Target: a transmembrane protein from Gammaproteobacteria.

Target sequence: MIFCSRLVRLTGFLAAVLFGSSSLGYAADVTYQIKASYIFNMLQFVEFPPRHGADAGQLNVCILGEDRFGAALDEIDGAELAQGRVKVSRLGHYSDATDLSPCKVLYVVDSEHSVVETVLSAIDASGTLTMGESSSFVGSGGLIEFFIQDDQIRFRINGKLINTTDFKVAAQLIELGVVIK

Starting binder sequence: SAVEQLIPIFEAYRKGTNLDEPTEKSKKRFRLYLRMVTKNNKALSKRFLERVLEIVKDDPDLYEIAKEFLEELQ

Folding the sequences together gives this model.
């Protein structure tokens, strides 16, 4: 009896193997480098309707939330593209004072679900190209939702909304994403 | 890997802008593309530019542009 209980205790000590959690996700700077590439493609492959009046020739790109793109977006601020001169606006966190009306492109940094829903109900979804990285961004009425699949950054496209916008997204960009009907 | 995600994005850009038949305007935009995309992570940017050099090797002007960016990363 004593010999058997001694063996059980020894085997019990060998069963405690600690494996550290291995996160295979990208660092934040890598993630936003990939997303910056997508934003530049959006600016090239999205056809906005002609603008008139004081906003003629301007393409306002708004970042809502904490800016994680950093200097990458500074490179395109003021650049002349085929559709107009880029203006990057960093709006900070959403508040009652936030004015979204100038935005042709709106990138919503990861936010609480209630904030995302409030922002998307305050914009004209037919006239604003919305991108987000929050879970259910497309489900809340956004156009493009970034997500991670198989350690890759991918995006969903709102298939209900894409056919009702006054801007057009080129097939080359649609082919990179997943259309949600 | 992260570089493997950047390559299809660049290929979509290249096709959609007819970069294989470059103009002075499209070369200027290509510089802007590279400047924007290579601003954050230096190691990823180096690997991305090395792949871009392989992709554009048959266009001397695009090759020289990408080479300039790679040399700047030193």
């Amino acid at each position: 009896m004593i010999f058997c209980s001694r063996l059980v205790r020894l085997t019990g000590f060998l069963a405690a193997v600690l494996f550290g959690s291995s996160s295979l996700g990208y660092a934040a700077d890598v993630t936003y480098q990939i997303k910056a590439s997508y934003i530049f493609n959006m600016l090239q492959f999205v056809e906005f309707p002609p603008r008139h009046g004081a906003d003629a020739g301007q393409l306002n790109v708004c970042i809502l939330g904490e800016d994680r793109f950093g200097a990458a977006l500074d490179e395109i601020d003021g650049a002349e593209l085929a559709q107009g001169r880029v203006k990057v606006s960093r709006l900070g966190h959403y508040s009652d004072a936030t004015d979204l009306s100038p935005c042709k492109v709106l990138y919503v940094v990861d936010s609480e679900h209630s904030v995302v829903e409030t922002v998307l109900s305050a914009i004209d979804a037919s006239g604003t190209l919305t991108m987000g990285e929050s879970s259910s961004f497309v489900g809340s009425g956004g156009l493009i939702e970034f997500f991670i699949q198989d350690d890759q950054i991918r995006f969903r496209i709102n298939g209900k909304l894409i056919n009702t916008t006054d801007f057009k997204v080129a097939a080359q960009l649609i082919e990179l994403g997943v259309v949600i009907k | 890997s992260a570089v493997e995600q950047l390559i299809p994005i660049f290929e979509a850009y290249r096709k959609g802008t007819n970069l294989d038949e470059p103009t002075e305007k499209s070369k200027k935009r290509f510089r802007l593309y590279l400047r924007m995309v290579t601003k954050n992570n230096k190691a990823l940017s180096k690997r991305f530019l090395e792949r871009v050099l392989e992709i554009v090797k048959d266009d001397p002007d695009l090759y020289e542009i990408a080479k300039e960016f790679l040399e700047e990363l030193q």

All structures and binding effects described here are computed rather than measured.

## Mutant 1

Y13D/K39M is predicted to fall far short of the parent, the best design so far and at this point the starting binder. In the parent, Tyr13 on helix 1 rests against target Phe40 and Gln44, while loop residue Lys39 lies along target Ala71 and Ala72 and forms a salt bridge with Glu75. The mutant cannot be placed reliably on the target. A carboxylate beside an aromatic ring and the loss of a charge pair are both plausible causes.

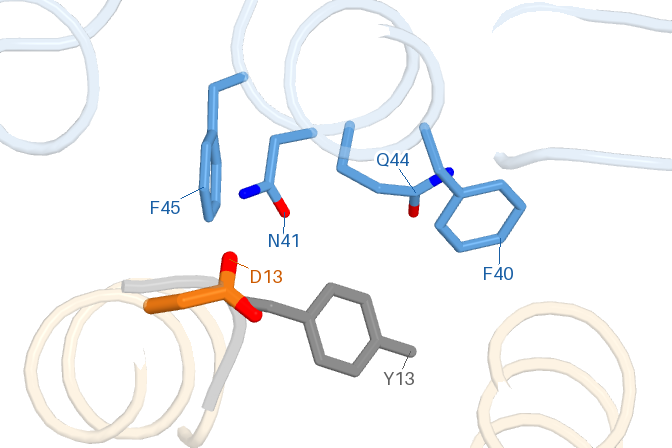
Y13D overlaid on the parent's pose near target Phe40, Asn41, Gln44 and Phe45, with the old side chain gray, the new one orange and target residues blue. In every panel, a dashed line is a polar contact in that particular model; only those that persist from model to model count as bonds in the text.

## Mutant 2

R29H/N41A is predicted to be detrimental. On helix 2, Arg29 only grazes the target, whereas histidine hydrogen-bonds to the target's Glu80 backbone and meets Leu81. In the binder's loop, alanine at 41 stays against target Val30 but loses the side-chain hydrogen bond to Asp29 and the backbone one to Gln33. Helix 1 also loosens its hold on target Tyr26. These losses may outweigh the histidine's gains.

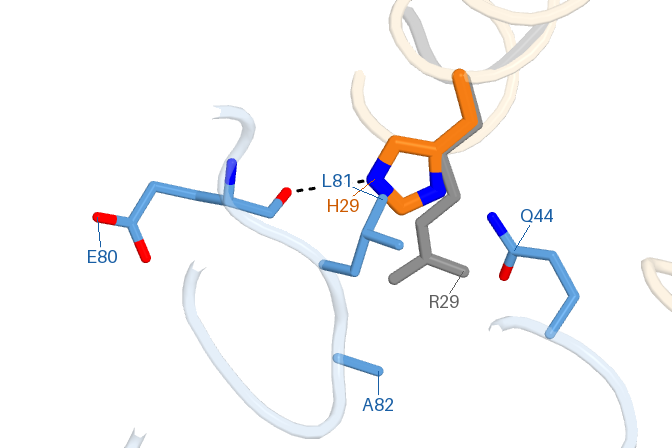
R29H with target Gln44, Glu80, Leu81 and Ala82.

## Mutant 3

The computed effect of Y33H on binding is unfavorable. Like the tyrosine it replaces on helix 2, histidine sits against target Phe40, and it adds a hydrogen bond to Ser37. Binder Leu32 also reaches target Ala79. The added contacts do not explain the decline, but the smaller, more polar ring may cover Phe40 less well.

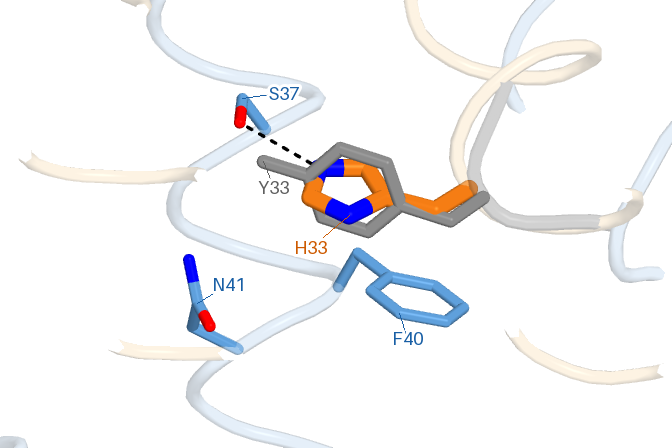
Y33H with target Ser37, Phe40 and Asn41.

## Mutant 4

Versus the parent, T17H/N41M is predicted to bind far worse. Thr17 on helix 1 leans on target Phe45, while histidine merely brushes Gln44. Methionine at binder position 41 gives up the hydrogen bonds to target Asp29 and Gln33 and the contact with Val30. The binder shifts, gaining contacts with target Asn41 but losing hydrogen bonds to Tyr26. Either substitution could be responsible.

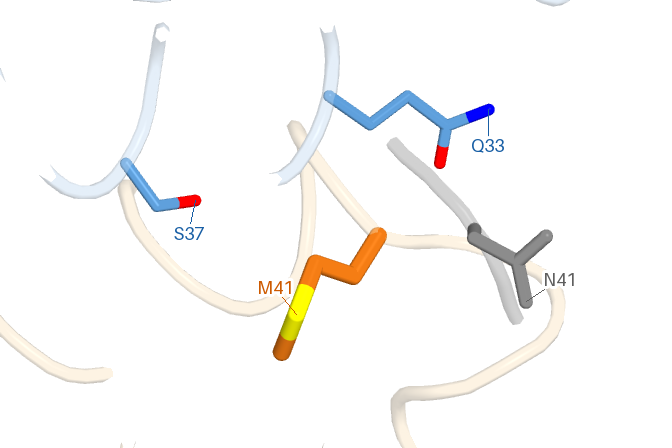
N41M near target Gln33 and Ser37, with the parent overlaid on the new pose.

## Mutant 5

Y33A is predicted to underperform the parent by a wide margin. Alanine removes the ring that lay against target Phe40, and no dependable pose emerges. Together with the milder decline for histidine, this suggests that binder position 33 needs a large aromatic side chain.

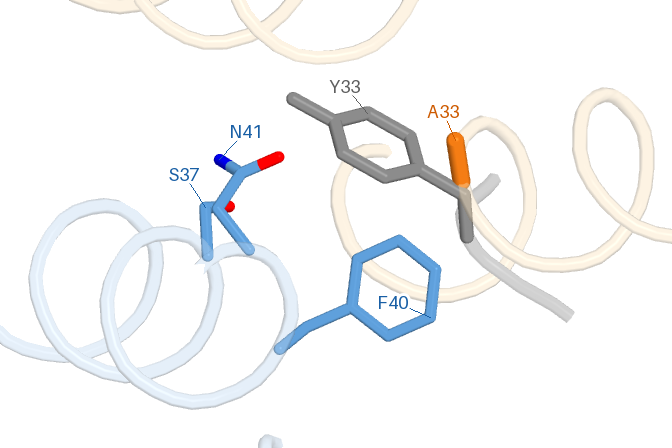
Y33A with target Ser37, Phe40 and Asn41.

## Mutant 6

Q5F/N41K is computed to be strongly detrimental. Gln5 on helix 1 nestles among target Tyr26, Ile34, Gln152 and Ile153, hydrogen-bonding to Tyr26 and the Ile153 backbone. Phenylalanine can make neither bond, and lysine is much longer than the binder asparagine that engaged target Asp29. The binding mode becomes uncertain, so the cost cannot be assigned to either change.

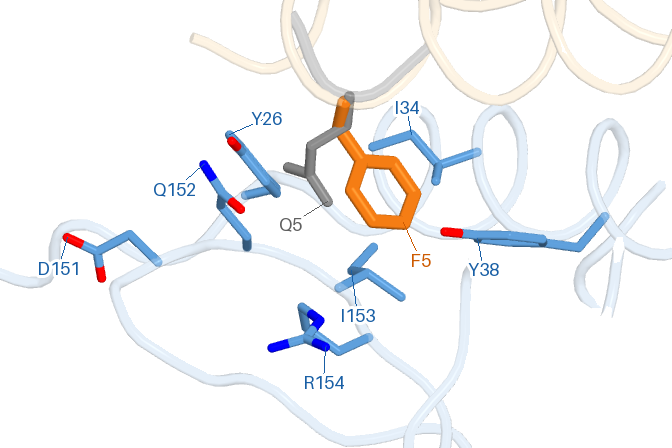
Q5F overlaid on the parent's pose among target Tyr26, Ile34, Tyr38 and Asp151 through Arg154.

## Mutant 7

The predicted effect of L32T/Y33F is unfavorable. Both helix 2 positions keep their partners: target Phe40 and Ile76 for residue 32, and Phe40 for residue 33. Elsewhere, contacts with target Leu81 and Ser37 appear, while binder Gln5 leaves target Tyr26 and binder Leu44 leaves target Gln33. Threonine offers less nonpolar surface than leucine, which may matter here, but the missing tyrosine hydroxyl could also contribute.

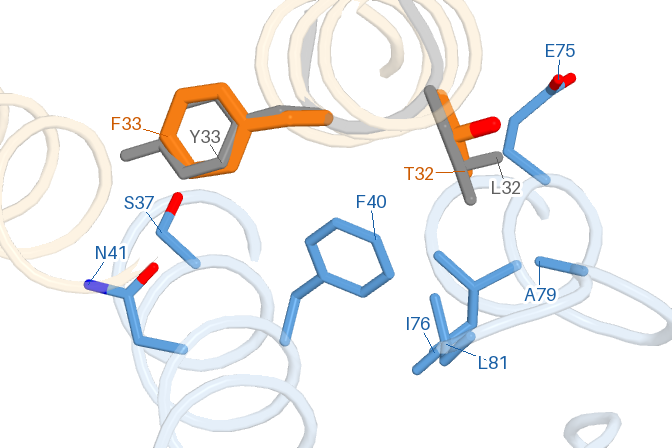
L32T/Y33F with target residues including Phe40, Ile76 and Ala79.

## Mutant 8

Compared with the parent, P8K/Y33D is expected to bind far worse. Lysine on helix 1 settles against target Leu176, which Pro8 scarcely reaches. Aspartate still touches target Phe40, but binder Tyr13 loses that contact and binder Ile9 loses its backbone hydrogen bond to target Asn41. A small, charged group against Phe40 is the likelier cause, given the other results at position 33.

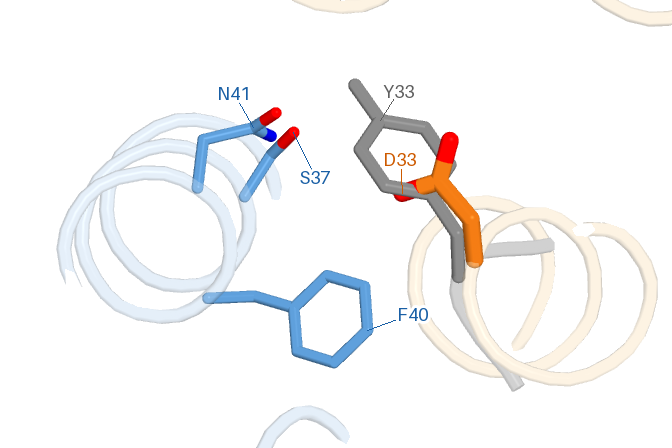
Y33D with target Ser37, Phe40 and Asn41.

## Mutant 9

Q5N is predicted to outperform the parent by a wide margin and is carried forward as the new parent. The shorter amide keeps the hydrogen bond to the target's Ile153 backbone and the contacts with Ile34 and Gln152, but releases Tyr26 and no longer packs against Ile153. On helix 2, Leu32 now reaches target Ala79 and Tyr33 hydrogen-bonds to target Ser37. Those contacts also appeared with Y33H, so they cannot explain the gain alone. Asparagine may let helix 1 seat more comfortably while retaining its backbone anchor.

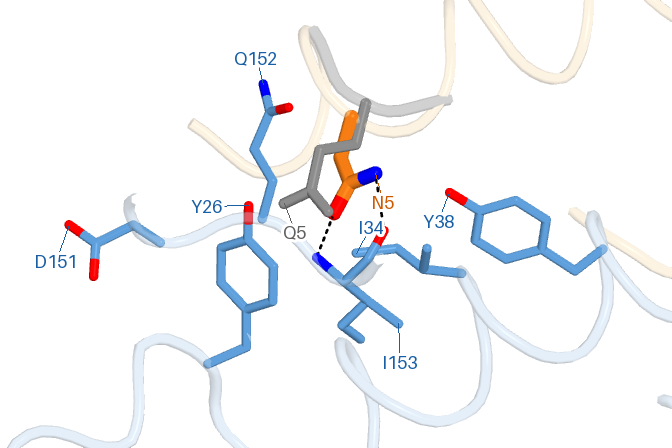
Q5N with target Tyr26, Ile34, Tyr38, Asp151, Gln152 and Ile153.

## Mutant 10

P8E is computed to be inconsequential, and the parent is retained. Glutamate lies against target Leu176 more fully than proline does. That this contact brings no clear benefit suggests a peripheral position that tolerates a charged side chain.

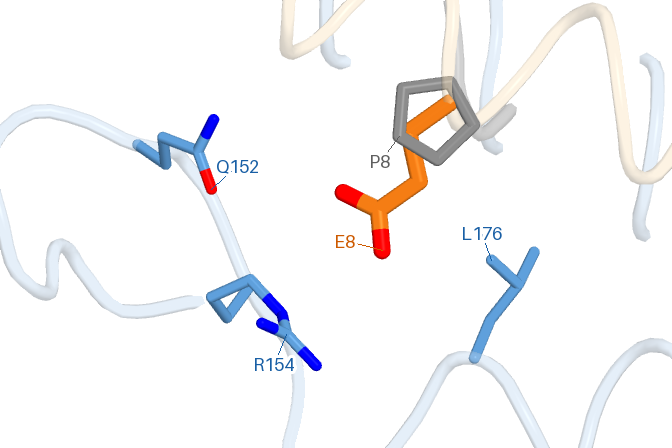
P8E with target Gln152, Arg154 and Leu176.

## Mutant 11

The modelled effect of V37S/L44Y on binding is highly unfavorable. In the parent, Val37 on helix 2 contacts target Ser37 and hydrogen-bonds through its backbone to Gln33, while Leu44 on helix 3 covers target Val30 and Gln33. The mutant finds no reliable placement. Serine removes nonpolar surface and tyrosine adds bulk, and either might unsettle the fit around target Gln33.

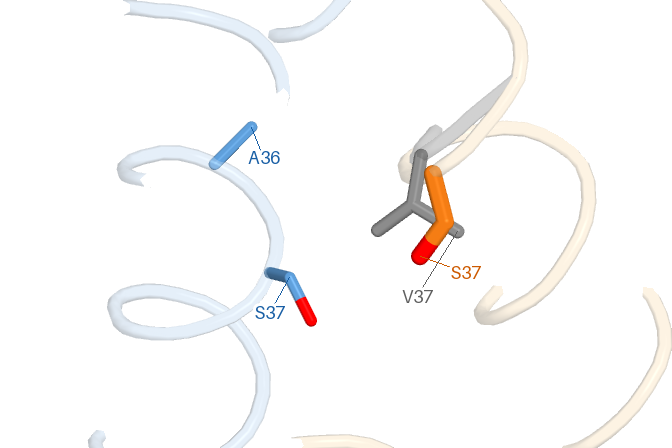
V37S overlaid on the parent's pose near target Ala36 and Ser37.

## Mutant 12

Versus the parent, L32I/N41P is predicted to bind far worse. Binder Leu32 fits against target Phe40, Ile76 and Ala79, and binder Asn41 hydrogen-bonds to target Asp29 and Gln33. No trustworthy pose is obtained. Proline lacks both the side-chain amide and a backbone NH and may distort the loop, although isoleucine's different branching could also fit poorly.

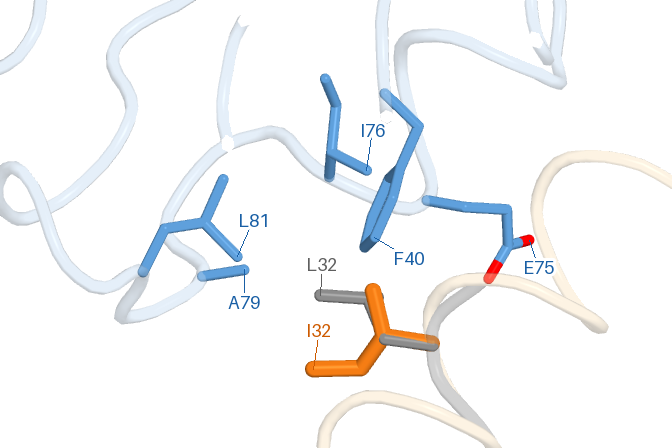
L32I overlaid on the parent's pose near target Phe40, Glu75, Ile76, Ala79 and Leu81.

## Mutant 13

R35K is predicted to roughly match the parent, which is retained. Lysine on helix 2 stays against target Glu75 but does not reproduce arginine's salt bridge. That bridge appears dispensable, perhaps because the positive charge remains and binder Lys39 also pairs with Glu75.

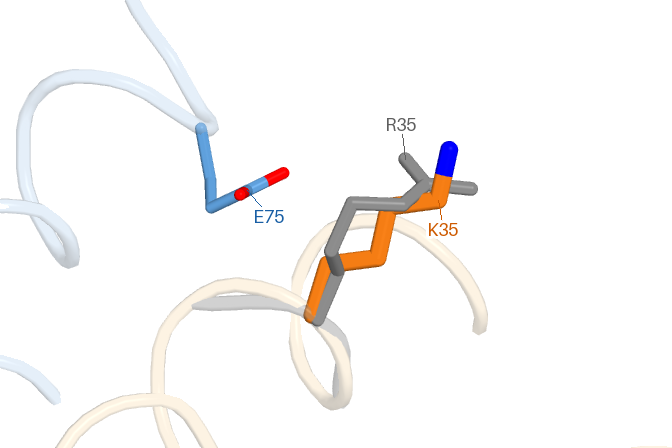
R35K with target Glu75.

## Mutant 14

Y13F/N40G is computed to be beneficial and becomes the new parent. Phenylalanine keeps the ring contact with target Phe40 while dropping tyrosine's contact with Gln44 and its backbone hydrogen bond to target Asn41. In the binder's loop, Asn40 lay against target Asp29 and Gln33, whereas glycine only skims Gln33. Contacts are lost, so they do not account for the gain. A less polar ring may suit Phe40, or glycine may ease the turn, but neither is tested alone.

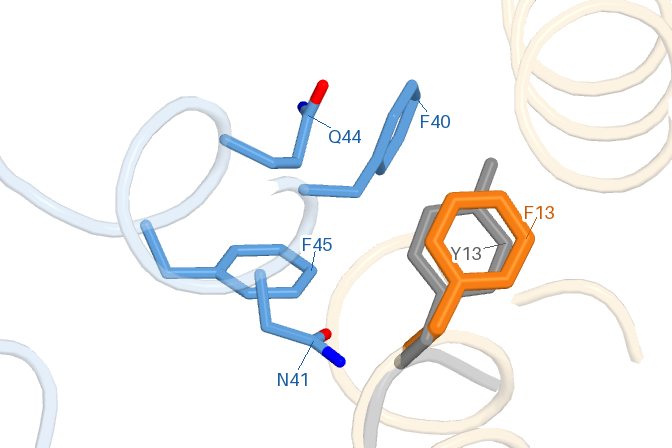
Y13F with target Phe40, Asn41, Gln44 and Phe45.

## Mutant 15

The predicted effect of G16F/N41D is essentially null, and the parent is retained. Where Gly16 on helix 1 hardly reaches the target, phenylalanine spreads across Gln44, Phe45 and Gln172. Aspartate at binder position 41 preserves the contact with target Val30 and the backbone hydrogen bond to Gln33, but trades the hydrogen bond to Asp29 for an approach of like charges. Binder Thr17 also loses target Phe45, and binder Tyr33 and Val37 lose their contacts with target Ser37. Gains and losses may cancel, or both substitutions may be nearly neutral.

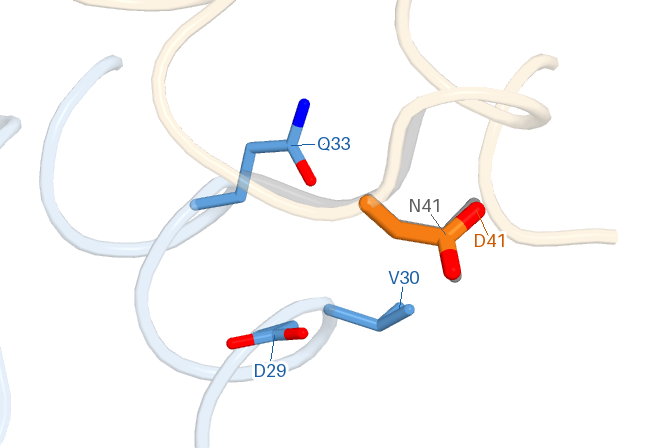
N41D with target Asp29, Val30 and Gln33.

## Final design

The best design overall carries Q5N/Y13F/N40G. It has a confidently modelled interface and is predicted to bind far better than the starting binder.

Final sequence: SAVENLIPIFEAFRKGTNLDEPTEKSKKRFRLYLRMVTKGNKALSKRFLERVLEIVKDDPDLYEIAKEFLEELQ

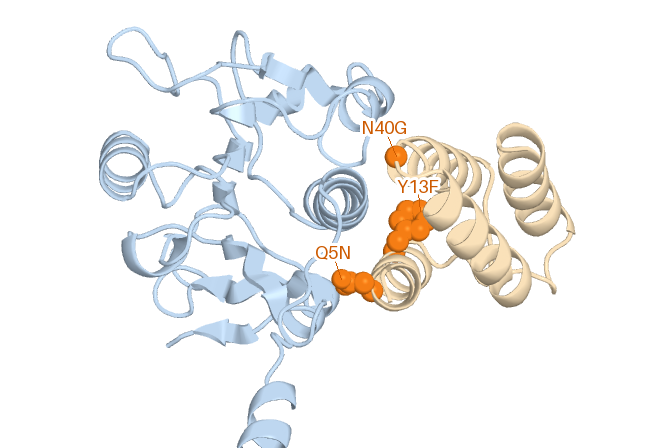
The final complex, with the target pale blue, the binder pale orange and the side chains that differ from the start as orange spheres.

The predictions favor a binder that surrounds target Phe40 with aromatic and nonpolar side chains: phenylalanine at 13, leucine at 32, tyrosine at 33 and the untested methionine at 36. Tyr33 has the most direct support, since histidine and alanine each weaken predicted binding on their own. At binder position 5, the predictions strongly prefer asparagine to glutamine, with its amide bonded to the target's Ile153 backbone.

Near target Asp29, Val30 and Gln33, the favored binder keeps Val37, Asn41 and Leu44 and has glycine at 40, while Lys39 pairs with target Glu75. All of this rests on paired substitutions. Binder position 8 tolerates glutamate, and position 35 tolerates lysine.

The predictions argue against small or acidic residues facing target Phe40 and, less certainly, against a bulky ring at binder position 5 or long side chains or proline at 41. Extra contacts do not reliably improve predicted binding, and both improvements include a smaller side chain that gives up some of its own.